Designing a minibinder against a Pseudomonadota hydrolase

The target is a hydrolase from Pseudomonadota bacteria, or possibly one domain of it. Its site is formed largely by loops, with some helix and strand, and mixes aromatic side chains with charged ones.

Target sequence: MTDPRRLLVIEEARGWLGTPYHHMGRVKGAGTDCLMMLAEIYEAADVVPEIEVPFYSPDWHLHRDAERYLEGMMQYACEIEGPPQPGDIALFKFGRCFAHGAIVIEWPRVIHAWYNAGVLYADATQPQLTGRPVRFFDPFV

Starting binder, 66 residues: QPSEEEIELLRKMVEAEDNEDRKRFREVAIEYAELTGILEMPPTLDNALAHVSYIVADFMDELEKQ

Folding the sequences together gives this model.
Amino acid sequence: MTDPRRLLVIEEARGWLGTPYHHMGRVKGAGTDCLMMLAEIYEAADVVPEIEVPFYSPDWHLHRDAERYLEGMMQYACEIEGPPQPGDIALFKFGRCFAHGAIVIEWPRVIHAWYNAGVLYADATQPQLTGRPVRFFDPFV
Amino acid sequence: QPSEEEIELLRKMVEAEDNEDRKRFREVAIEYAELTGILEMPPTLDNALAHVSYIVADFMDELEKQ
């Protein structure tokens, strides 16, 4: 790891484990979705400023306008063509859009929020992530 | 494994997405969640709609394989 904030992001993400899934929730231990979890974790590690996110529907990740919102939020990051490092963002394609976000712990191991489980570890080589196109972003540039 | 009625609703949601008809998508998603019992599983409508959206995503992925 070249940026010391990568360790802070990973430790913060581990603190979110077990947080229940709630649409637009931003409260560790009480409720979050995949977008708000990312925003809160990177904000807590001083990687990004406080971001005010407008309302979005629970099915947002499926729609192209949500992908455009994500692109605006990712303005602080650089897309990676090589293997991801701990603390990088992974965006998985579900259906048509790269809008399901996760934090890379040690690829293929990630932390993400899942609608039926809350915040948990997942393995990108296992269901429900395996075989999906994925894009990686370095937010520490 | 999905019923004919389930497949019909999934196709309607894909069609609504193709037409960028968010209102129609939501109406059909609620109908799908009622049909499949998803409204009874998570405690909130928002969780049910998130669940349905991932089912639709998988359906879209299956269609693309053909």

The binder's third helix lies along target P58, H61, L62, F94 and Y115, while its first two helices reach target H63, D65 and R96. Each step makes one replacement in the template, the best binder so far. All structures, and all gains, losses and ties, are estimated by computation rather than measured.

1. What does A57->L do in the binder's third helix? It gives a large predicted loss. Alanine rests against target F94, and with leucine the complex cannot be modelled reliably. The space probably admits only a small side chain.

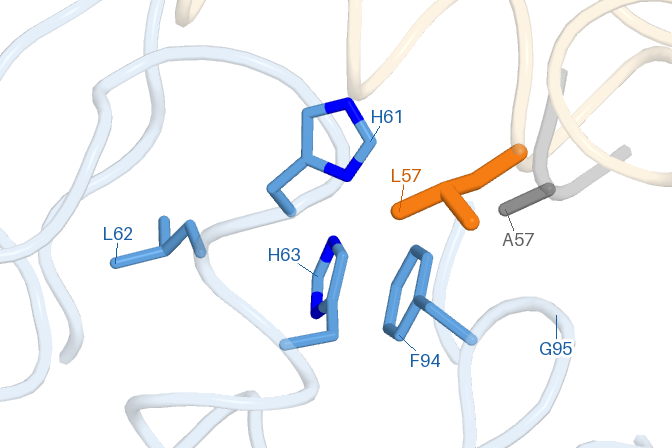
A57->L near target L62, F94 and G95, with the old side chain gray, the new one orange and target residues blue. In every panel, a dashed line is a polar contact in that particular model; the text counts only contacts that most of the models share.

2. How does M60->F fare, further along that helix? It is computed to be unfavorable. Methionine lies against target L62, G95 and R96, whereas phenylalanine yields no dependable binding arrangement. A rigid ring may fit poorly where a flexible chain can bend.

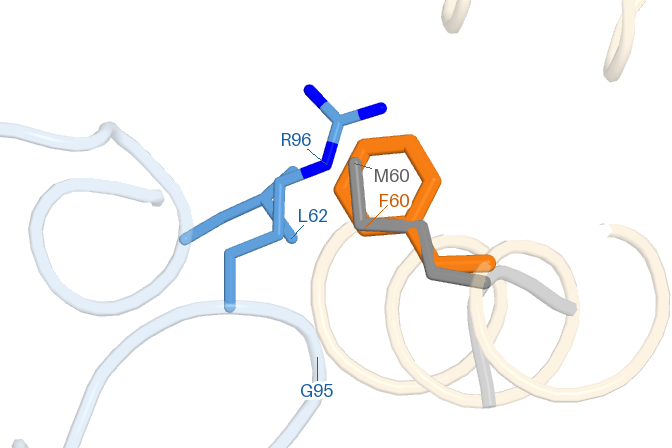
M60->F beside target L62, G95 and R96.

3. What about a charge there, M60->E? Predicted affinity is about unchanged. Glutamate trades methionine's packing for a salt bridge with target R96, which binder E17 also joins. Meanwhile, binder R22 leaves target H63, binder F25 leaves target L62, and binder E20 nears the like-charged target D65. These changes may roughly cancel.

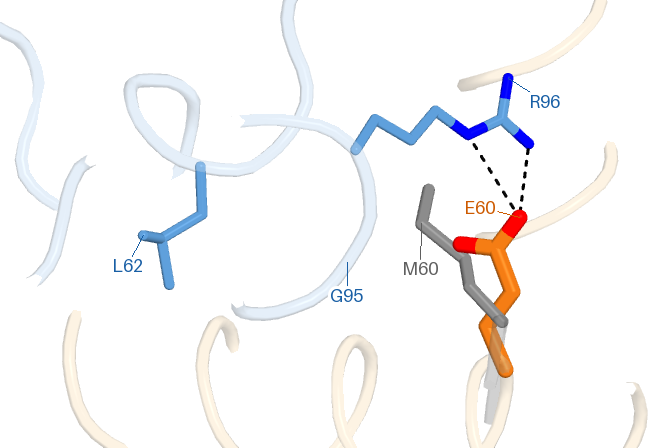
M60->E with target L62, G95 and R96.

4. And M60->L? This is expected to hurt, and the binder's placement becomes uncertain. Leucine is hydrophobic too, but its shorter, branched chain may not reproduce methionine's fit against target L62, G95 and R96.

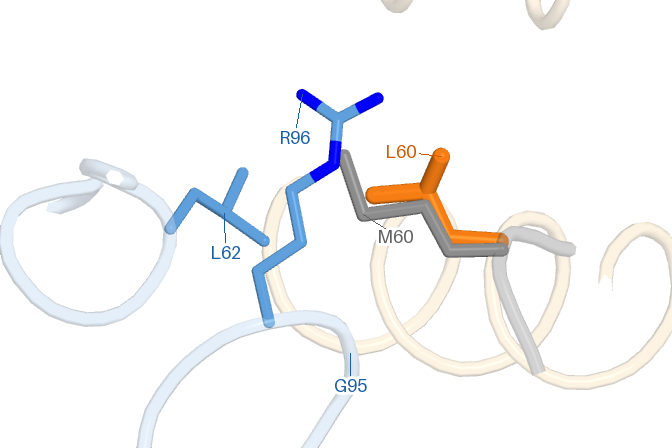
M60->L near target L62, G95 and R96.

5. What follows from Y54->L in the third helix? Predicted affinity decreases sharply. Tyrosine nestles among target H61, F94, H100, W114 and Y115 and hydrogen-bonds to H100. Leucine has neither ring nor hydroxyl, which may explain why no convincing complex emerges.

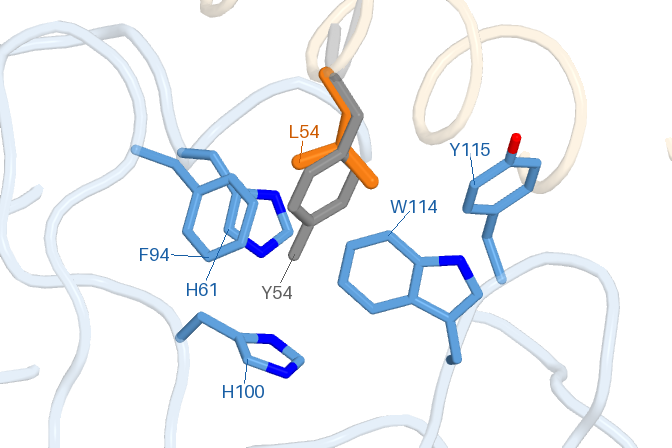
Y54->L among target H61, F94, H100, W114 and Y115.

6. Does R24->K in the second helix matter? It is predicted to be tolerated, with no clear change. Neither side chain keeps a lasting contact with the target, and the positive charge is preserved. The template retains arginine.

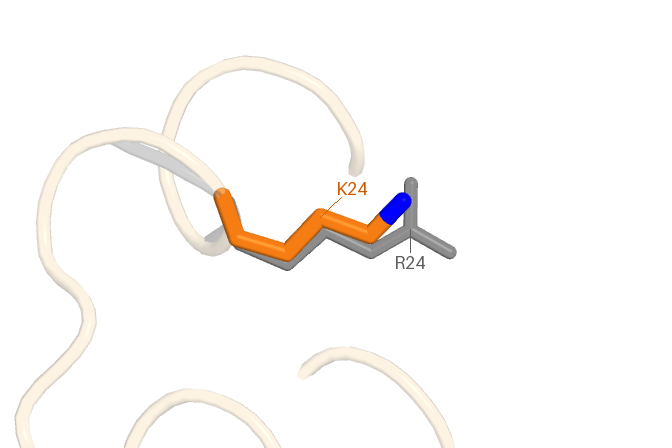
R24->K, with no target residue close enough to draw.

7. What happens with V56->H in the third helix? It is predicted to be highly damaging. Valine makes a hydrophobic contact with target L62, while histidine leaves the binding geometry unresolved. Its larger, polar ring probably suits that leucine poorly.

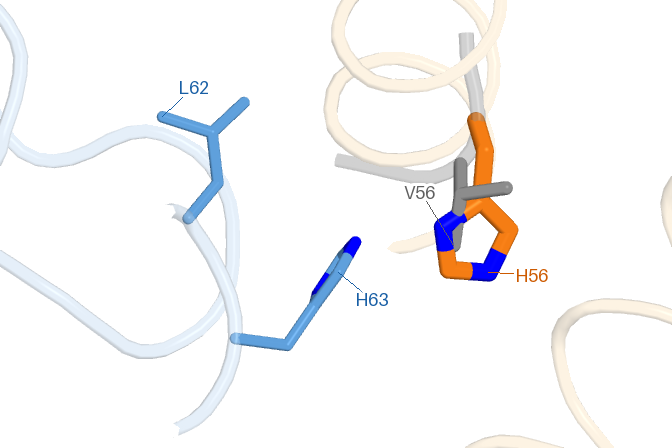
V56->H beside target L62 and H63.

8. How does D18->E affect the first helix's contact? It brings a predicted loss. Aspartate forms a salt bridge with target R96. Glutamate keeps the charge but gives no trustworthy model of the complex, so side-chain length may matter too.

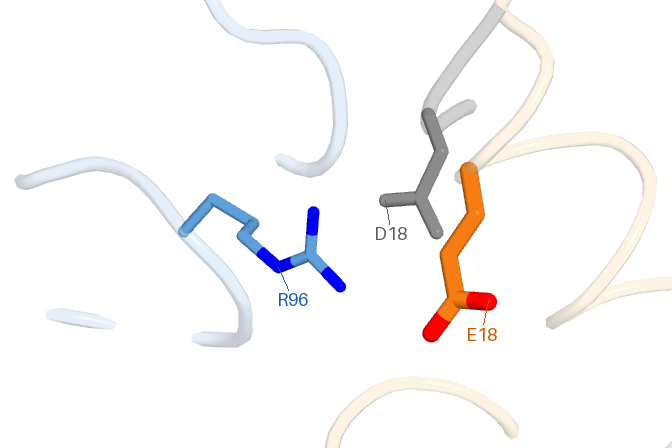
D18->E near target R96.

9. What is the effect of R22->Y in the second helix? Predicted affinity decreases. Arginine hydrogen-bonds to target S57 and H63, leans on H63 and pairs with D65. Tyrosine cannot form that salt bridge, a plausible reason why the binder finds no well-defined position.

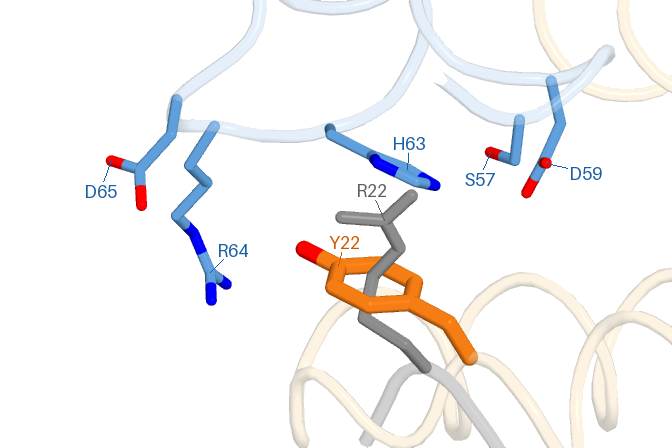
R22->Y near target S57, H63 and D65.

10. What comes of L49->M in the third helix? It is computed to be neutral. Both side chains sit against target P58, so either hydrophobic shape seems adequate. Leucine stays in the template.

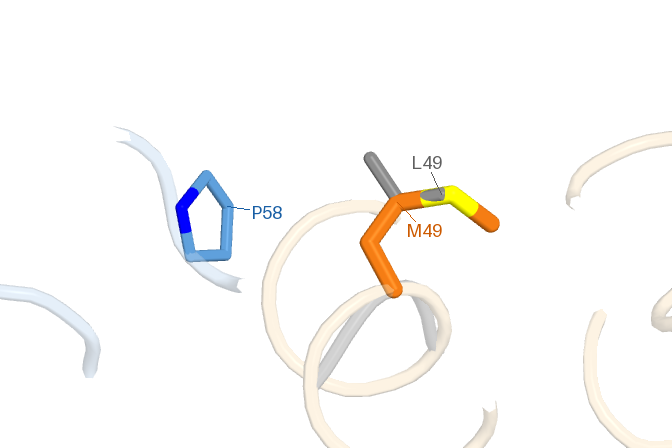
L49->M beside target P58.

11. How does R22->K compare with the template? Predicted affinity holds about level. Lysine gives up the hydrogen bonds to target S57 and H63 but keeps the H63 packing and the D65 salt bridge. Together with step 9, this suggests that a long, positive side chain matters more than those bonds. Arginine is retained.

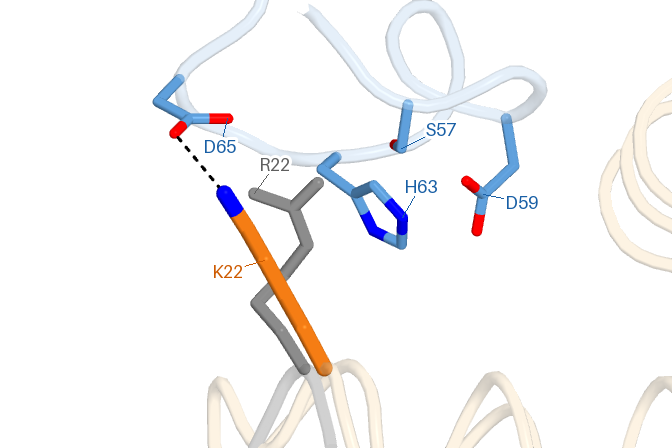
R22->K near target S57, H63 and D65.

12. What does D18->G do? It is expected to hurt. Glycine removes the side chain that pairs with target R96, and the modelled binding becomes doubtful. Since glutamate also fares poorly, the position seems to favor aspartate's combination of charge and reach.

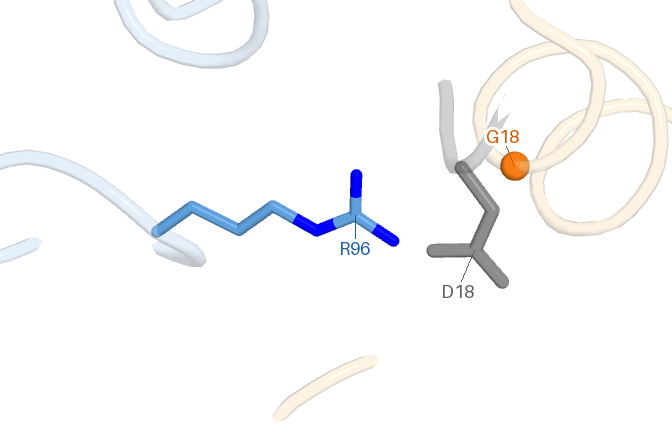
D18->G near target R96.

13. What about D61->Y, late in the third helix? It is computed to be unfavorable. Aspartate hydrogen-bonds to the backbone of target G95 and forms a salt bridge with R132. Bulky, uncharged tyrosine probably cannot fill both roles, and its complex remains uncertain.

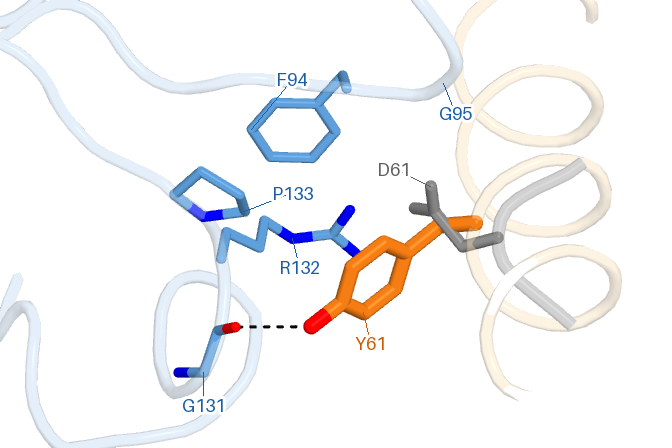
D61->Y near target F94, G95 and R132.

14. How does D58->M fare, one turn earlier? It gives a large predicted gain and becomes the new template. Aspartate's salt bridge with target R132 gives way to methionine packing against target F94. Elsewhere, binder N47 gains a hydrogen bond to the backbone of target H23, and binder R22 loses its bond to target H63. Covering the aromatic ring is probably worth more than the charge pair, especially as binder D61 still engages R132.

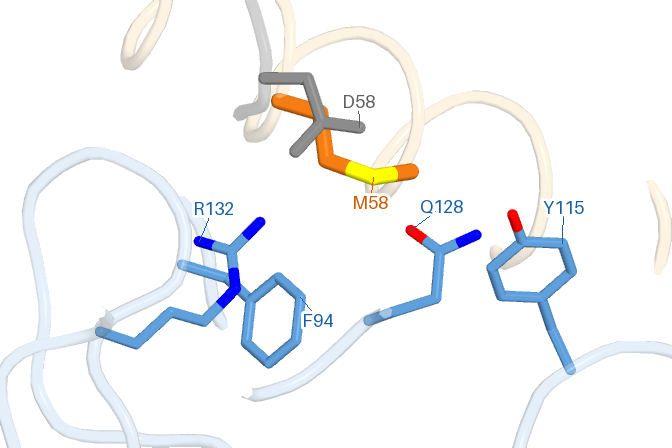
D58->M near target F94, Y115 and R132.

15. What does M60->E do now that the template carries M58? Predicted affinity decreases steeply. Glutamate lies against target R96 and forms a salt bridge with it, but loses methionine's contacts with L62 and G95. Binder E17 abandons target H63 for R96, binder A50 leaves target Y21, and binder M58 gains contact with target Y115. These shifts do not clearly explain the contrast with step 3, but a replacement's effect evidently can depend on the template.

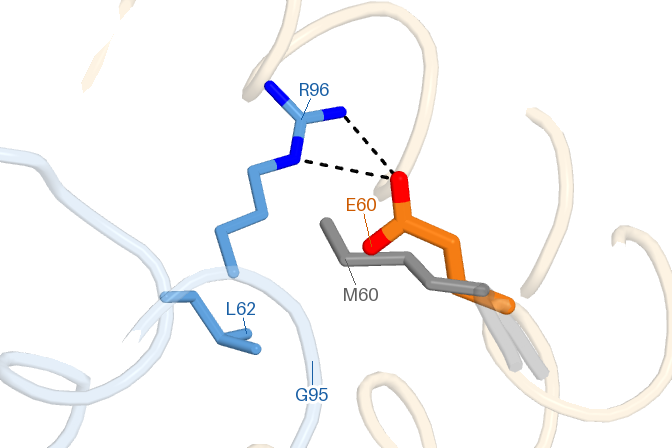
M60->E on the M58 template, with target L62, G95 and R96.

16. What results from Y54->H? It is computed to be strongly unfavorable, with no reliable placement of the binder. Histidine keeps a ring but is smaller and more polar. As with leucine, it probably cannot both fill the aromatic pocket around target F94 and W114 and reach H100.

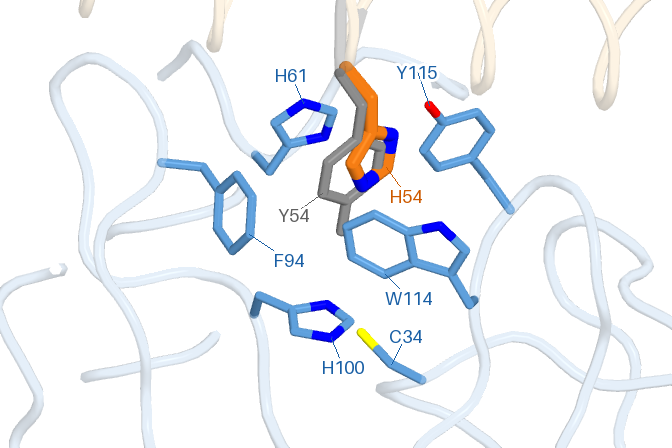
Y54->H among target H61, F94, H100, W114 and Y115.

17. How does E17->R fare in the first helix? It is expected to hurt badly. Glutamate touches and hydrogen-bonds to target H63, whereas arginine gives no credible bound model. The reversed charge may be repelled by nearby target R64 and R96.

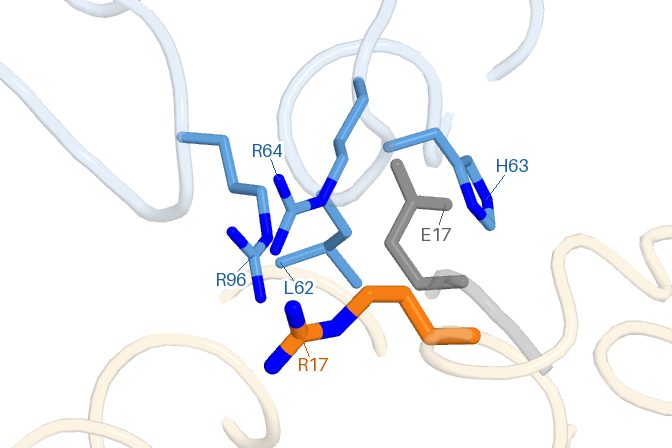
E17->R near target H63, R64 and R96.

18. What does N47->D do, early in the third helix? It is predicted to be advantageous and joins the template. Asparagine touches target Y21 and hydrogen-bonds to the backbones of Y21 and H23. Aspartate keeps the H23 bond and exchanges Y21 for packing and a hydrogen bond with target H22, while binder M60 loses contact with target L62. The carboxylate may be a better partner for this histidine-bearing loop.

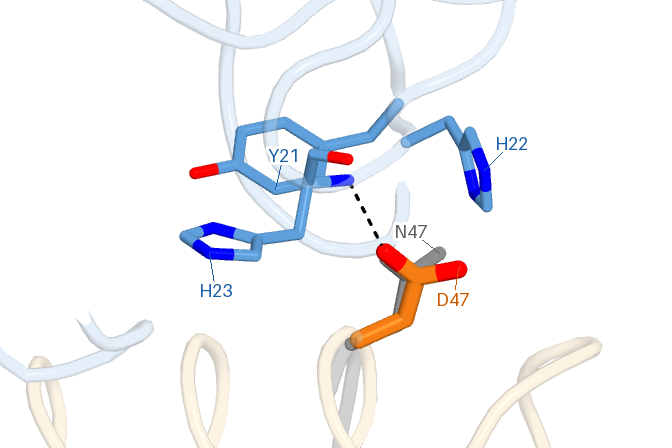
N47->D beside target Y21, H22 and H23.

The best design carries D58->M and N47->D. Its predicted affinity is far higher than that of the starting binder, and its interface is modelled with confidence.

Final binder: QPSEEEIELLRKMVEAEDNEDRKRFREVAIEYAELTGILEMPPTLDDALAHVSYIVAMFMDELEKQ

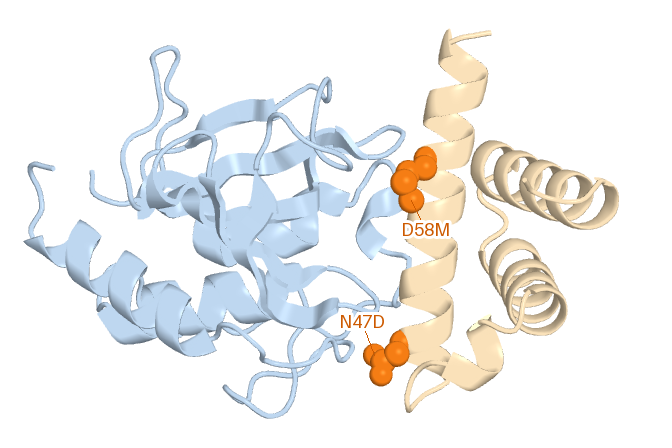
The final complex, with the target pale blue, the binder pale orange and the side chains that differ from the start as orange spheres.

The predictions favor a third helix that fits the target's aromatic and hydrophobic surface closely. Binder Y54 fills the pocket and hydrogen-bonds to target H100, small A57 and flexible M58 cover target F94, and V56 meets target L62. Methionine is the preferred residue at binder position 60, beside target G95 and R96, while leucine or methionine serves at 49, against target P58.

Around this core, the predictions favor well-placed charges on the binder: E17 at target H63, D18 at target R96, D47 at target H22 and H23, D61 at target G95 and R132, and arginine or lysine at 22 for target D65. They argue against bulkier residues at 56 and 57, smaller ones at 54, a positive charge at 17, tyrosine at 22 or 61, and lengthening or removing the side chain at 18. They also caution against trading packing for a salt bridge: hydrophobic contact is favored at 58 and, once M58 is present, at 60 too.